Client: Which surface of the target does this minibinder cover?

Consultant: It lies across several helices and neighbouring loops of a 3'-5' exonuclease domain-containing protein from the grass family, Poaceae. The surface combines a hydrophobic patch with charged borders.

Client: The target sequence is: MMKGTYDTDVVMDDGTTIRTTVTNSGDAVESFLREVVGKHGRQLLVGIDTEWRVVPTENGRPKNQMAVLQLCVGRRGLVFQIFHADHVPGALKDFLACPDHRFLGVAVDGDVRRLSEDCGLAVANAVELRHVAAEVLSRPEFRNAGLKALTREVMGVHIDKPKRLTMSKWDEHRLSMEQVQYACIDAFVSYEIGRLLLTAGPDPV

The starting binder, two helices after a leading loop, is: QRSEDRYSAEEIRIRIARYKRRVRELEEEMREIERSPDAGSEEGRERYRHLLKHAEFLKALIERFEEELAAL

This is the structural model for those sequences.
Amino acid sequence: MMKGTYDTDVVMDDGTTIRTTVTNSGDAVESFLREVVGKHGRQLLVGIDTEWRVVPTENGRPKNQMAVLQLCVGRRGLVFQIFHADHVPGALKDFLACPDHRFLGVAVDGDVRRLSEDCGLAVANAVELRHVAAEVLSRPEFRNAGLKALTREVMGVHIDKPKRLTMSKWDEHRLSMEQVQYACIDAFVSYEIGRLLLTAGPDPV
Amino acid sequence: QRSEDRYSAEEIRIRIARYKRRVRELEEEMREIERSPDAGSEEGRERYRHLLKHAEFLKALIERFEEELAAL
């Protein structure tokens, strides 16, 4: 394993355990992608999220700097510190651009935009969970719901999103365990919400 | 989906309990509409219909998780 790579178990309060790779190594990202494709095949549901922070620029105007990309497939999570990456592997570019995968998120257009603008990475098939939830649950107000609300309404789970974590320094070289748990759980619940809505709803499955 | 992504029996029991609680909350909201002046309005009937469909989705999940638990 490259320096700055480790695995950790992120455990939710119902005992759900997400085996999470935290890394700034492009090679470790490639290994993660080979694992999930080999295990789950070529048409994946993928929870996706990003973290960023506002930084000053030389002209005095602030910009949003993308710092972390999170992916989750099943009980396997990735927390990729892309801002500090040695390189961004071609395998990640191909994975995100694959039209057979569905990338599930809340307000996911923002994540897609940040990946494109900051990293030159295209996401071919982003799926907006707010729209899926509103339709599947017949609750039009869910078109404007946040991740916390959808997690409660679809999974029956409360997740905590304190400002000190959402507004934390995501561009640090070493993320705290709290930051890793936060980032991983957001990607996992995005994956799980999408899985439940897309596969457990009215026929066809 | 490979077997290592399957829920354990304890995880399934916890999820079933959470879904049942949410169903009871939705059904109580439906009963509140029935007891209110809104029961006769178009807005009240529409909201009732939406809550019913949401509750039915969760009940379908409960049934699927109960089947999975029984198969363990």

Consultant: All structures and binding effects here are computed predictions, not laboratory findings. Each round is compared with the baseline, the best design up to that point.

Client: Suppose I claim that E4D makes a better binder. Binder E4 forms a salt bridge with target K39. Do you agree?

Consultant: I disagree; predicted binding is about equal. The shorter aspartate still touches K39 without the bridge, suggesting that this charge pair adds little. The baseline stays.

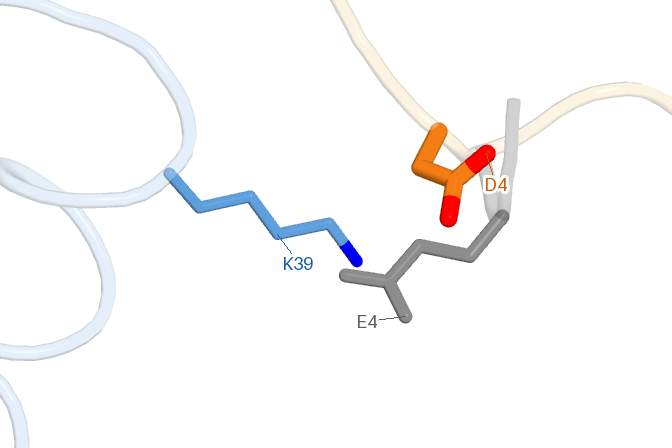
E4D beside target K39, with the old side chain gray, the new one orange and target residues blue. Here and below, any dashes link polar atoms that lie close in one sampled model; a bond that most other predictions lack is treated as absent in the text.

Client: Do E4D, D5K and R22E together make it stick better? Binder E4 pairs with target K39, D5 hydrogen-bonds to target H40 and the R75 backbone, and R22 pairs with target E153, near R139 and R152.

Consultant: No, predicted binding is far worse, and the set is dropped. No reliable pose emerges, so there are no contacts to interpret. Either charge reversal could disrupt an existing pairing, but neither is isolated.

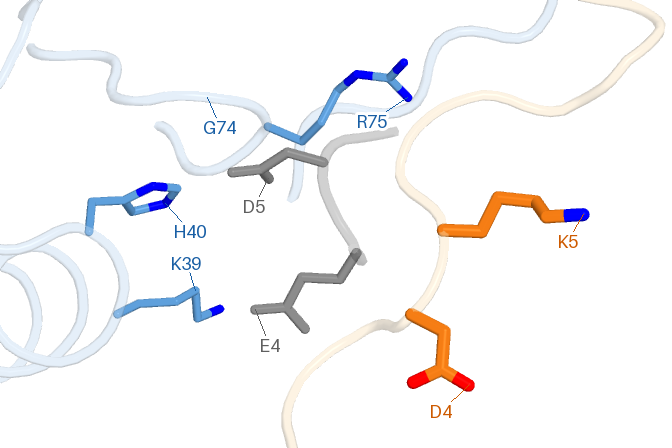
D5K and E4D laid onto the earlier pose, near target K39, H40, G74 and R75.

Client: Hypothetically, would R2E, I14T and H50W make binding worse or better? Binder R2 grazes target K39, I14 rests against target D14, and H50 lies on target S138 and P140.

Consultant: Worse, by prediction, so none is kept. E2 brushes target H40, T14 still meets D14, and W50 retains only P140. Binder D5 also loses its bond to H40. These losses may contribute, though no single change can be blamed.

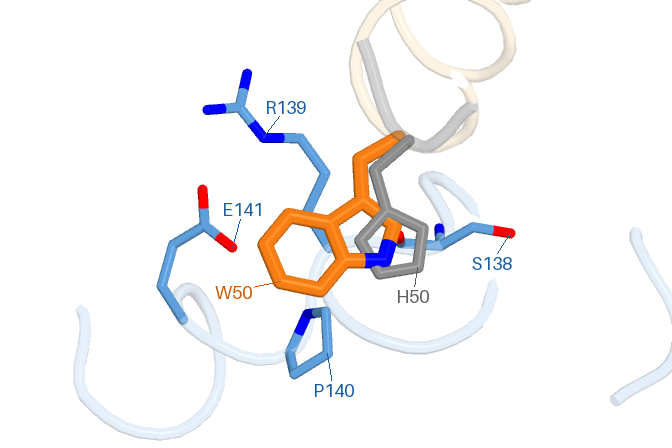
H50W beside target S138, R139, P140 and E141.

Client: Is R6M an improvement over the baseline? R6, in the binder's loop, hardly reaches target R75.

Consultant: No, it is modelled as on par, and R6 stays. Methionine makes equally little contact, probably because this side chain sits at the fringe of the interface.

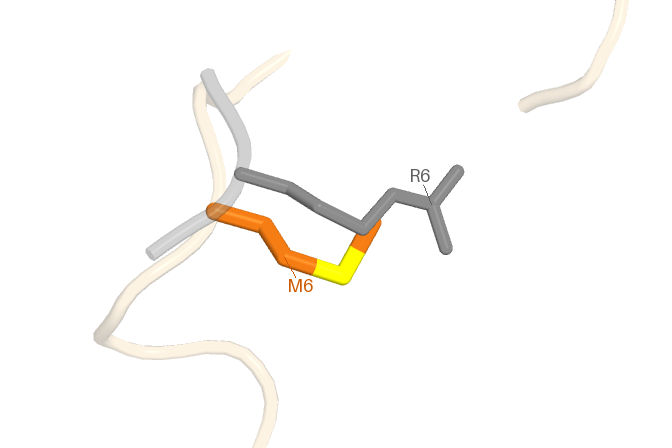
R6M, with no target residue close enough to draw.

Client: Does Y19R sacrifice binding strength? Y19, on the binder's first helix, lies against target M155 and hydrogen-bonds to the V154 backbone.

Consultant: Yes, predicted strength falls, so Y19 stays. Arginine keeps both contacts, but binder Y7 loses its hydrogen bonds to target E192 and R195. A charge beside hydrophobic M155 may fit poorly and unsettle the neighbourhood.

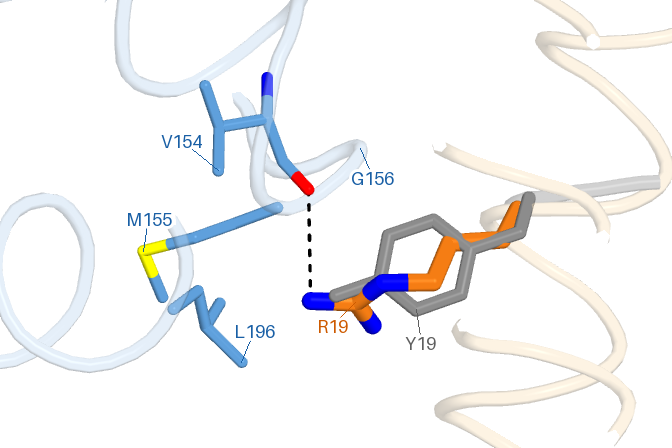
Y19R near target V154, M155, G156 and L196.

Client: My claim is that R18N beats the baseline. Binder R18 forms a salt bridge with target D14 and lies over G156 and V157. Actually, take R6E first, at the loop arginine that skims target R75. It binds better: agree or disagree?

Consultant: Disagree; R6E is computed to be about equal and is not kept. Glutamate also only skims R75. With positive, neutral and negative residues performing alike, charge seems unimportant here.

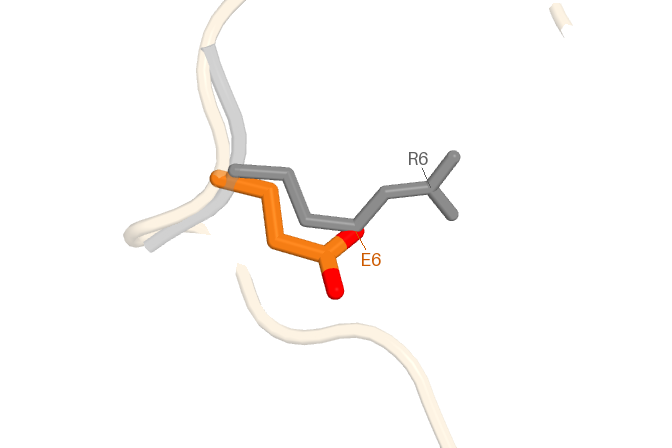
R6E, with no target residue within drawing distance.

Client: Then what is your view of R18N, at the arginine touching target D14, G156 and V157? Does the binder stick better?

Consultant: Yes, predicted binding improves, and R18N joins the baseline. Asparagine gives up the salt bridge but sits against G156 and hydrogen-bonds to its backbone. Glycine leaves the backbone accessible, which plausibly suits a short polar side chain. Binder L61 also gains contact with target L196.

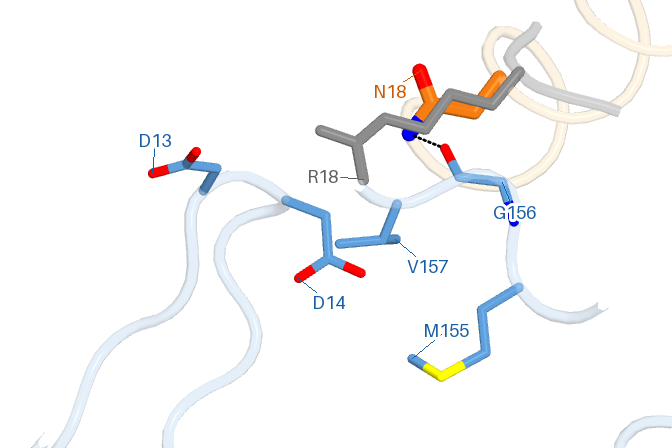
R18N near target D14, M155, G156 and V157.

Client: Would F57W make binding worse or better? F57, on the binder's second helix, sits against target V136, L137 and L197.

Consultant: Better, in the prediction, and it is carried forward. Tryptophan keeps those partners, reaches target V154, L196, G201 and P202, and hydrogen-bonds to the P202 backbone. The larger ring probably helps by covering more of the hydrophobic patch, at least in this baseline.

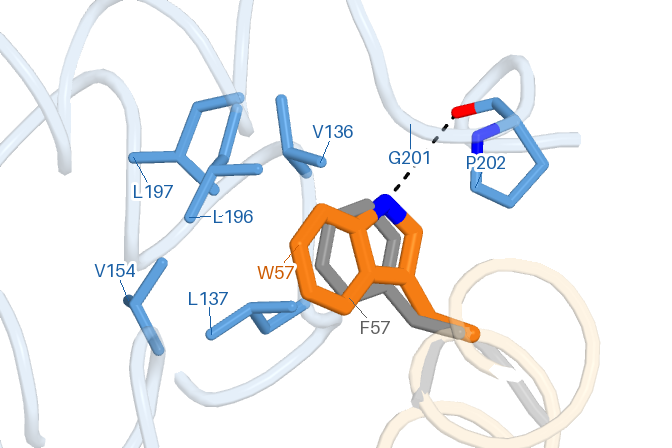
F57W among target V136, L137, V154, L196, L197, G201 and P202.

Client: Is R2K an improvement? Binder R2 now leans on target K39 and hydrogen-bonds to the backbones of G38 and K39.

Consultant: No, expected binding is on par, so R2 remains. Lysine makes no lasting target contact, which suggests that those bonds at the binder's tip contribute little.

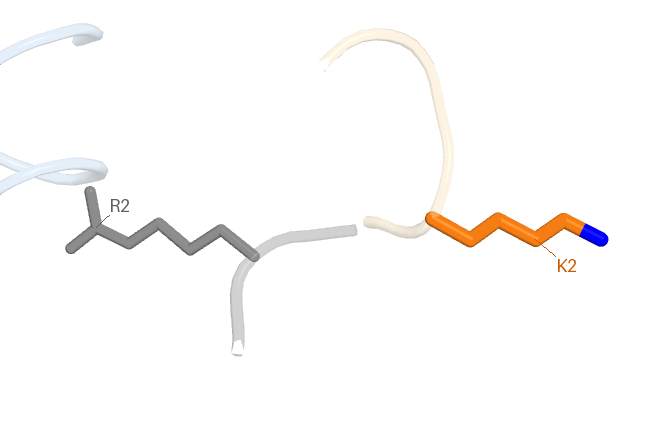
R2K with the old binder laid onto the new pose and no target residue close enough to draw.

Client: Does H54R cost binding strength? Binder H54 nestles among target L137, R139, F142 and E153, hydrogen-bonding to R139 and the E153 backbone.

Consultant: Yes, the predicted loss is large, and H54 stays. The variant has no dependable pose. Histidine probably fits this site as a compact ring that both packs and hydrogen-bonds, whereas arginine is longer and would bring positive charge beside R139.

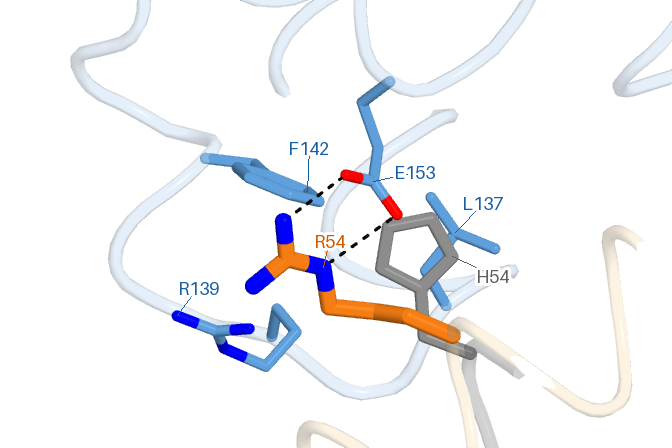
H54R with target L137, R139, F142 and E153.

Client: Say I claim that I14K, R22I and L26Y give a better binder. Binder I14 touches target D14, R22 pairs with target E153, and L26 just reaches target R139. Do you agree?

Consultant: I disagree; it is predicted to bind far worse, and the baseline holds. K14 still touches D14, I22 only grazes target R152 and G156, and Y26 hydrogen-bonds to R139 and E153. The lost salt bridge is a suspect, since both sets replacing R22 fare very poorly, but each includes other changes.

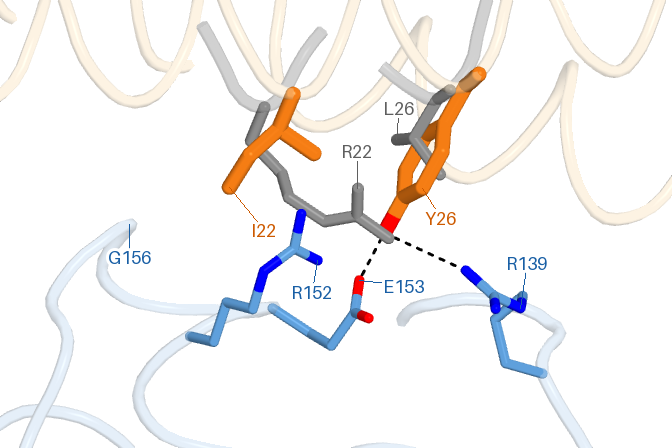
R22I and L26Y near target R139, R152, E153 and G156.

Client: Does R15K help the binder stick? Binder R15 forms salt bridges with target D14 and E192, close to the positive charge of target R195.

Consultant: Yes, modelled binding improves, and R15K enters the baseline. Lysine keeps the E192 bridge, loses the one to D14, and no longer crowds R195. Reduced repulsion may explain the gain.

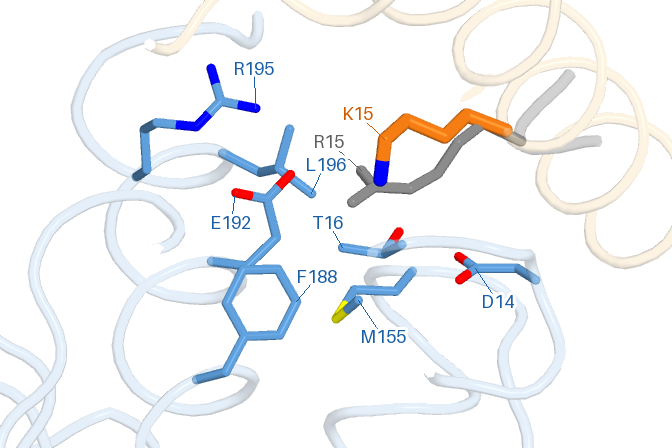
R15K near target D14, T16, E192 and R195.

Client: Hypothetically, would S8R, H50Q and F65Y be worse or better? Binder S8 has no stable partner, H50 lies on target S138 and P140, and F65 rests on target L196.

Consultant: Neither, by prediction, so the baseline is unchanged. R8 approaches the like charge of target R75, Q50 keeps both contacts, and Y65 only brushes target E192, R195 and L196. The changes could each be neutral or could offset one another.

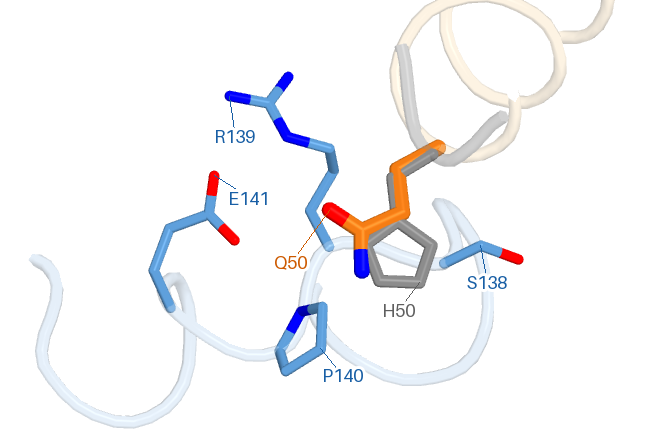
H50Q beside target S138, R139, P140 and E141.

Client: Is F65Y alone, at the ring resting on target L196, an improvement?

Consultant: No, it is computed to be on par, and F65 stays. Tyrosine exchanges that packing for a hydrogen bond to target R195, apparently an even trade.

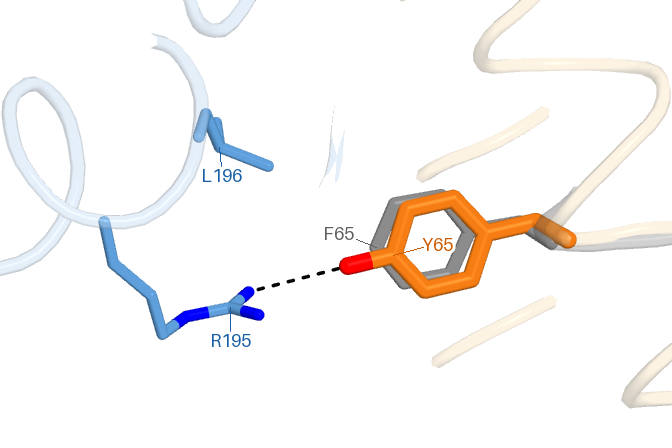
F65Y beside target R195 and L196.

Client: Does I33V sacrifice strength? I33, on the binder's first helix, has no persistent target contact.

Consultant: No, predicted strength is preserved, though the change is not adopted. Valine is also clear of the target, which likely explains the indifference.

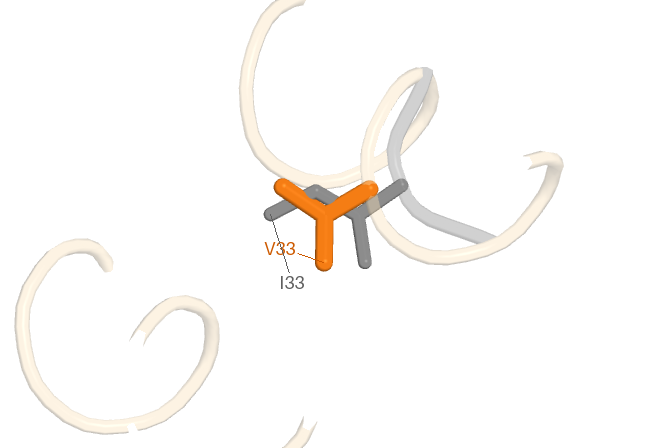
I33V, with no target residue near enough to show.

Client: Here is a claim: I14G, W57F and F65Y together bind better. Binder I14 touches target D14, W57 spans the hydrophobic patch, and F65 meets target L196. Agree or disagree?

Consultant: Disagree; predicted binding is worse, and the set is discarded. G14 loses contact, F57 covers less of the patch, and Y65 bonds to target R195. Binder K15 also loses its bridge to target E192. Glycine may loosen the first helix, but its effect cannot be separated from the others.

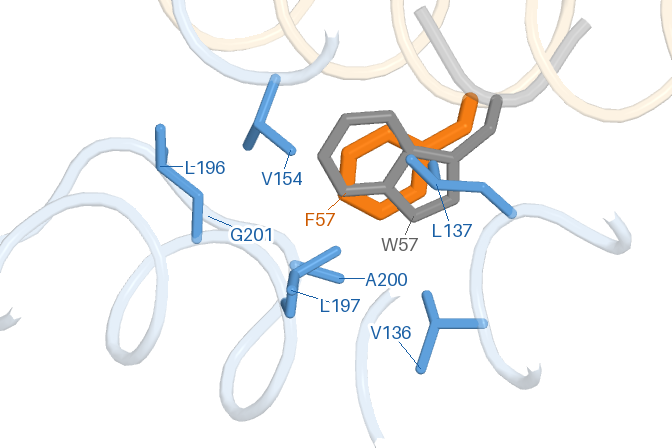
W57F near target V136, L137, V154, L196, L197, A200 and G201.

Client: In your view, do Y19L, H50Q and E56N make it stick better? Binder Y19 lies against target M155, H50 against target S138 and P140, and E56 has no regular partner.

Consultant: Yes, predicted binding improves, and all three join the baseline. L19 keeps the M155 contact, Q50 only skims the target from L137 to E141, and N56 stays clear. Binder K15 swaps its bridge to target E192 for a hydrogen bond to T16. Leucine may suit both the helix and its methionine neighbour, but the contacts do not clearly explain the gain, and no change earns individual credit.

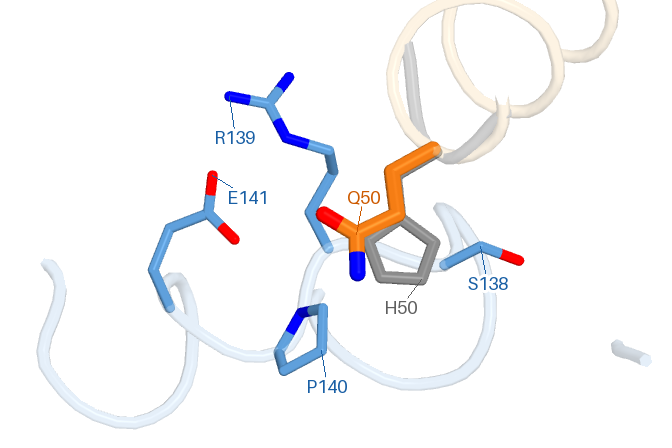
H50Q alongside target S138, R139, P140 and E141.

Client: Would W57F alone make this baseline worse or better? Binder W57 touches target V136, L137, V154, L196, L197, G201 and P202.

Consultant: Neither, as modelled, so W57 stays. Phenylalanine loses V154 and L196 but keeps the rest, while binder R64 gains a hydrogen bond to the target's G201 backbone. Tryptophan's earlier advantage therefore seems to depend on the surrounding sequence.

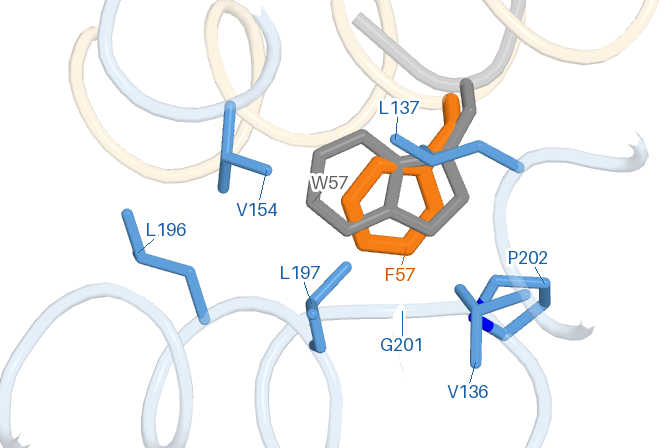
W57F among target V136, L137, V154, L196, L197, G201 and P202.

Client: Which design comes out best overall?

Consultant: The one carrying R15K, R18N, Y19L, H50Q, E56N and F57W. It is predicted to bind far better than the start, with a confidently modelled interface. Its sequence is: QRSEDRYSAEEIRIKIANLKRRVRELEEEMREIERSPDAGSEEGRERYRQLLKHANWLKALIERFEEELAAL

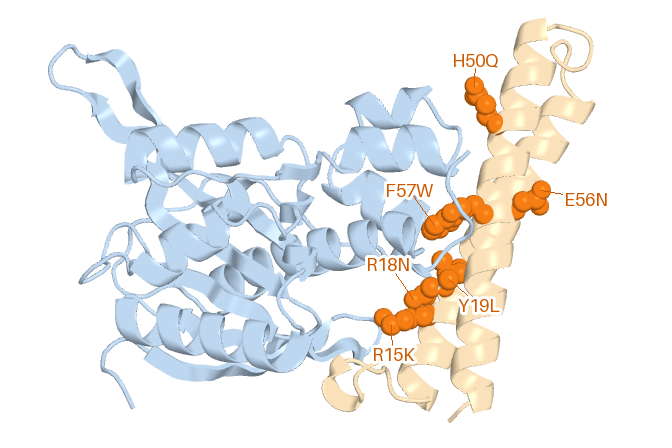
The whole final complex, with the target pale blue, the binder pale orange and side chains that differ from the start as orange spheres.

Client: What does this target want from a binder?

Consultant: On the binder's second helix, the predictions favor histidine at 54, fitted among target L137, R139, F142 and E153, and an aromatic ring at 57 over target V136, L137 and L197. Tryptophan wins in one background and ties with phenylalanine in another. Binder L61 and F65 extend that hydrophobic cover to target L196.

On the first helix, they favor lysine over arginine at 15, a short polar residue at 18 against target G156, and an uncharged, hydrophobic residue at 19 against target M155. Keeping binder I14 on target D14 and binder R22 paired with target E153 also looks prudent, though that evidence comes from combined changes.

They disfavor arginine at 19 and especially at 54. Binder positions 2, 4, 6, 33 and 65 tolerate the single changes tried, without predicted gain.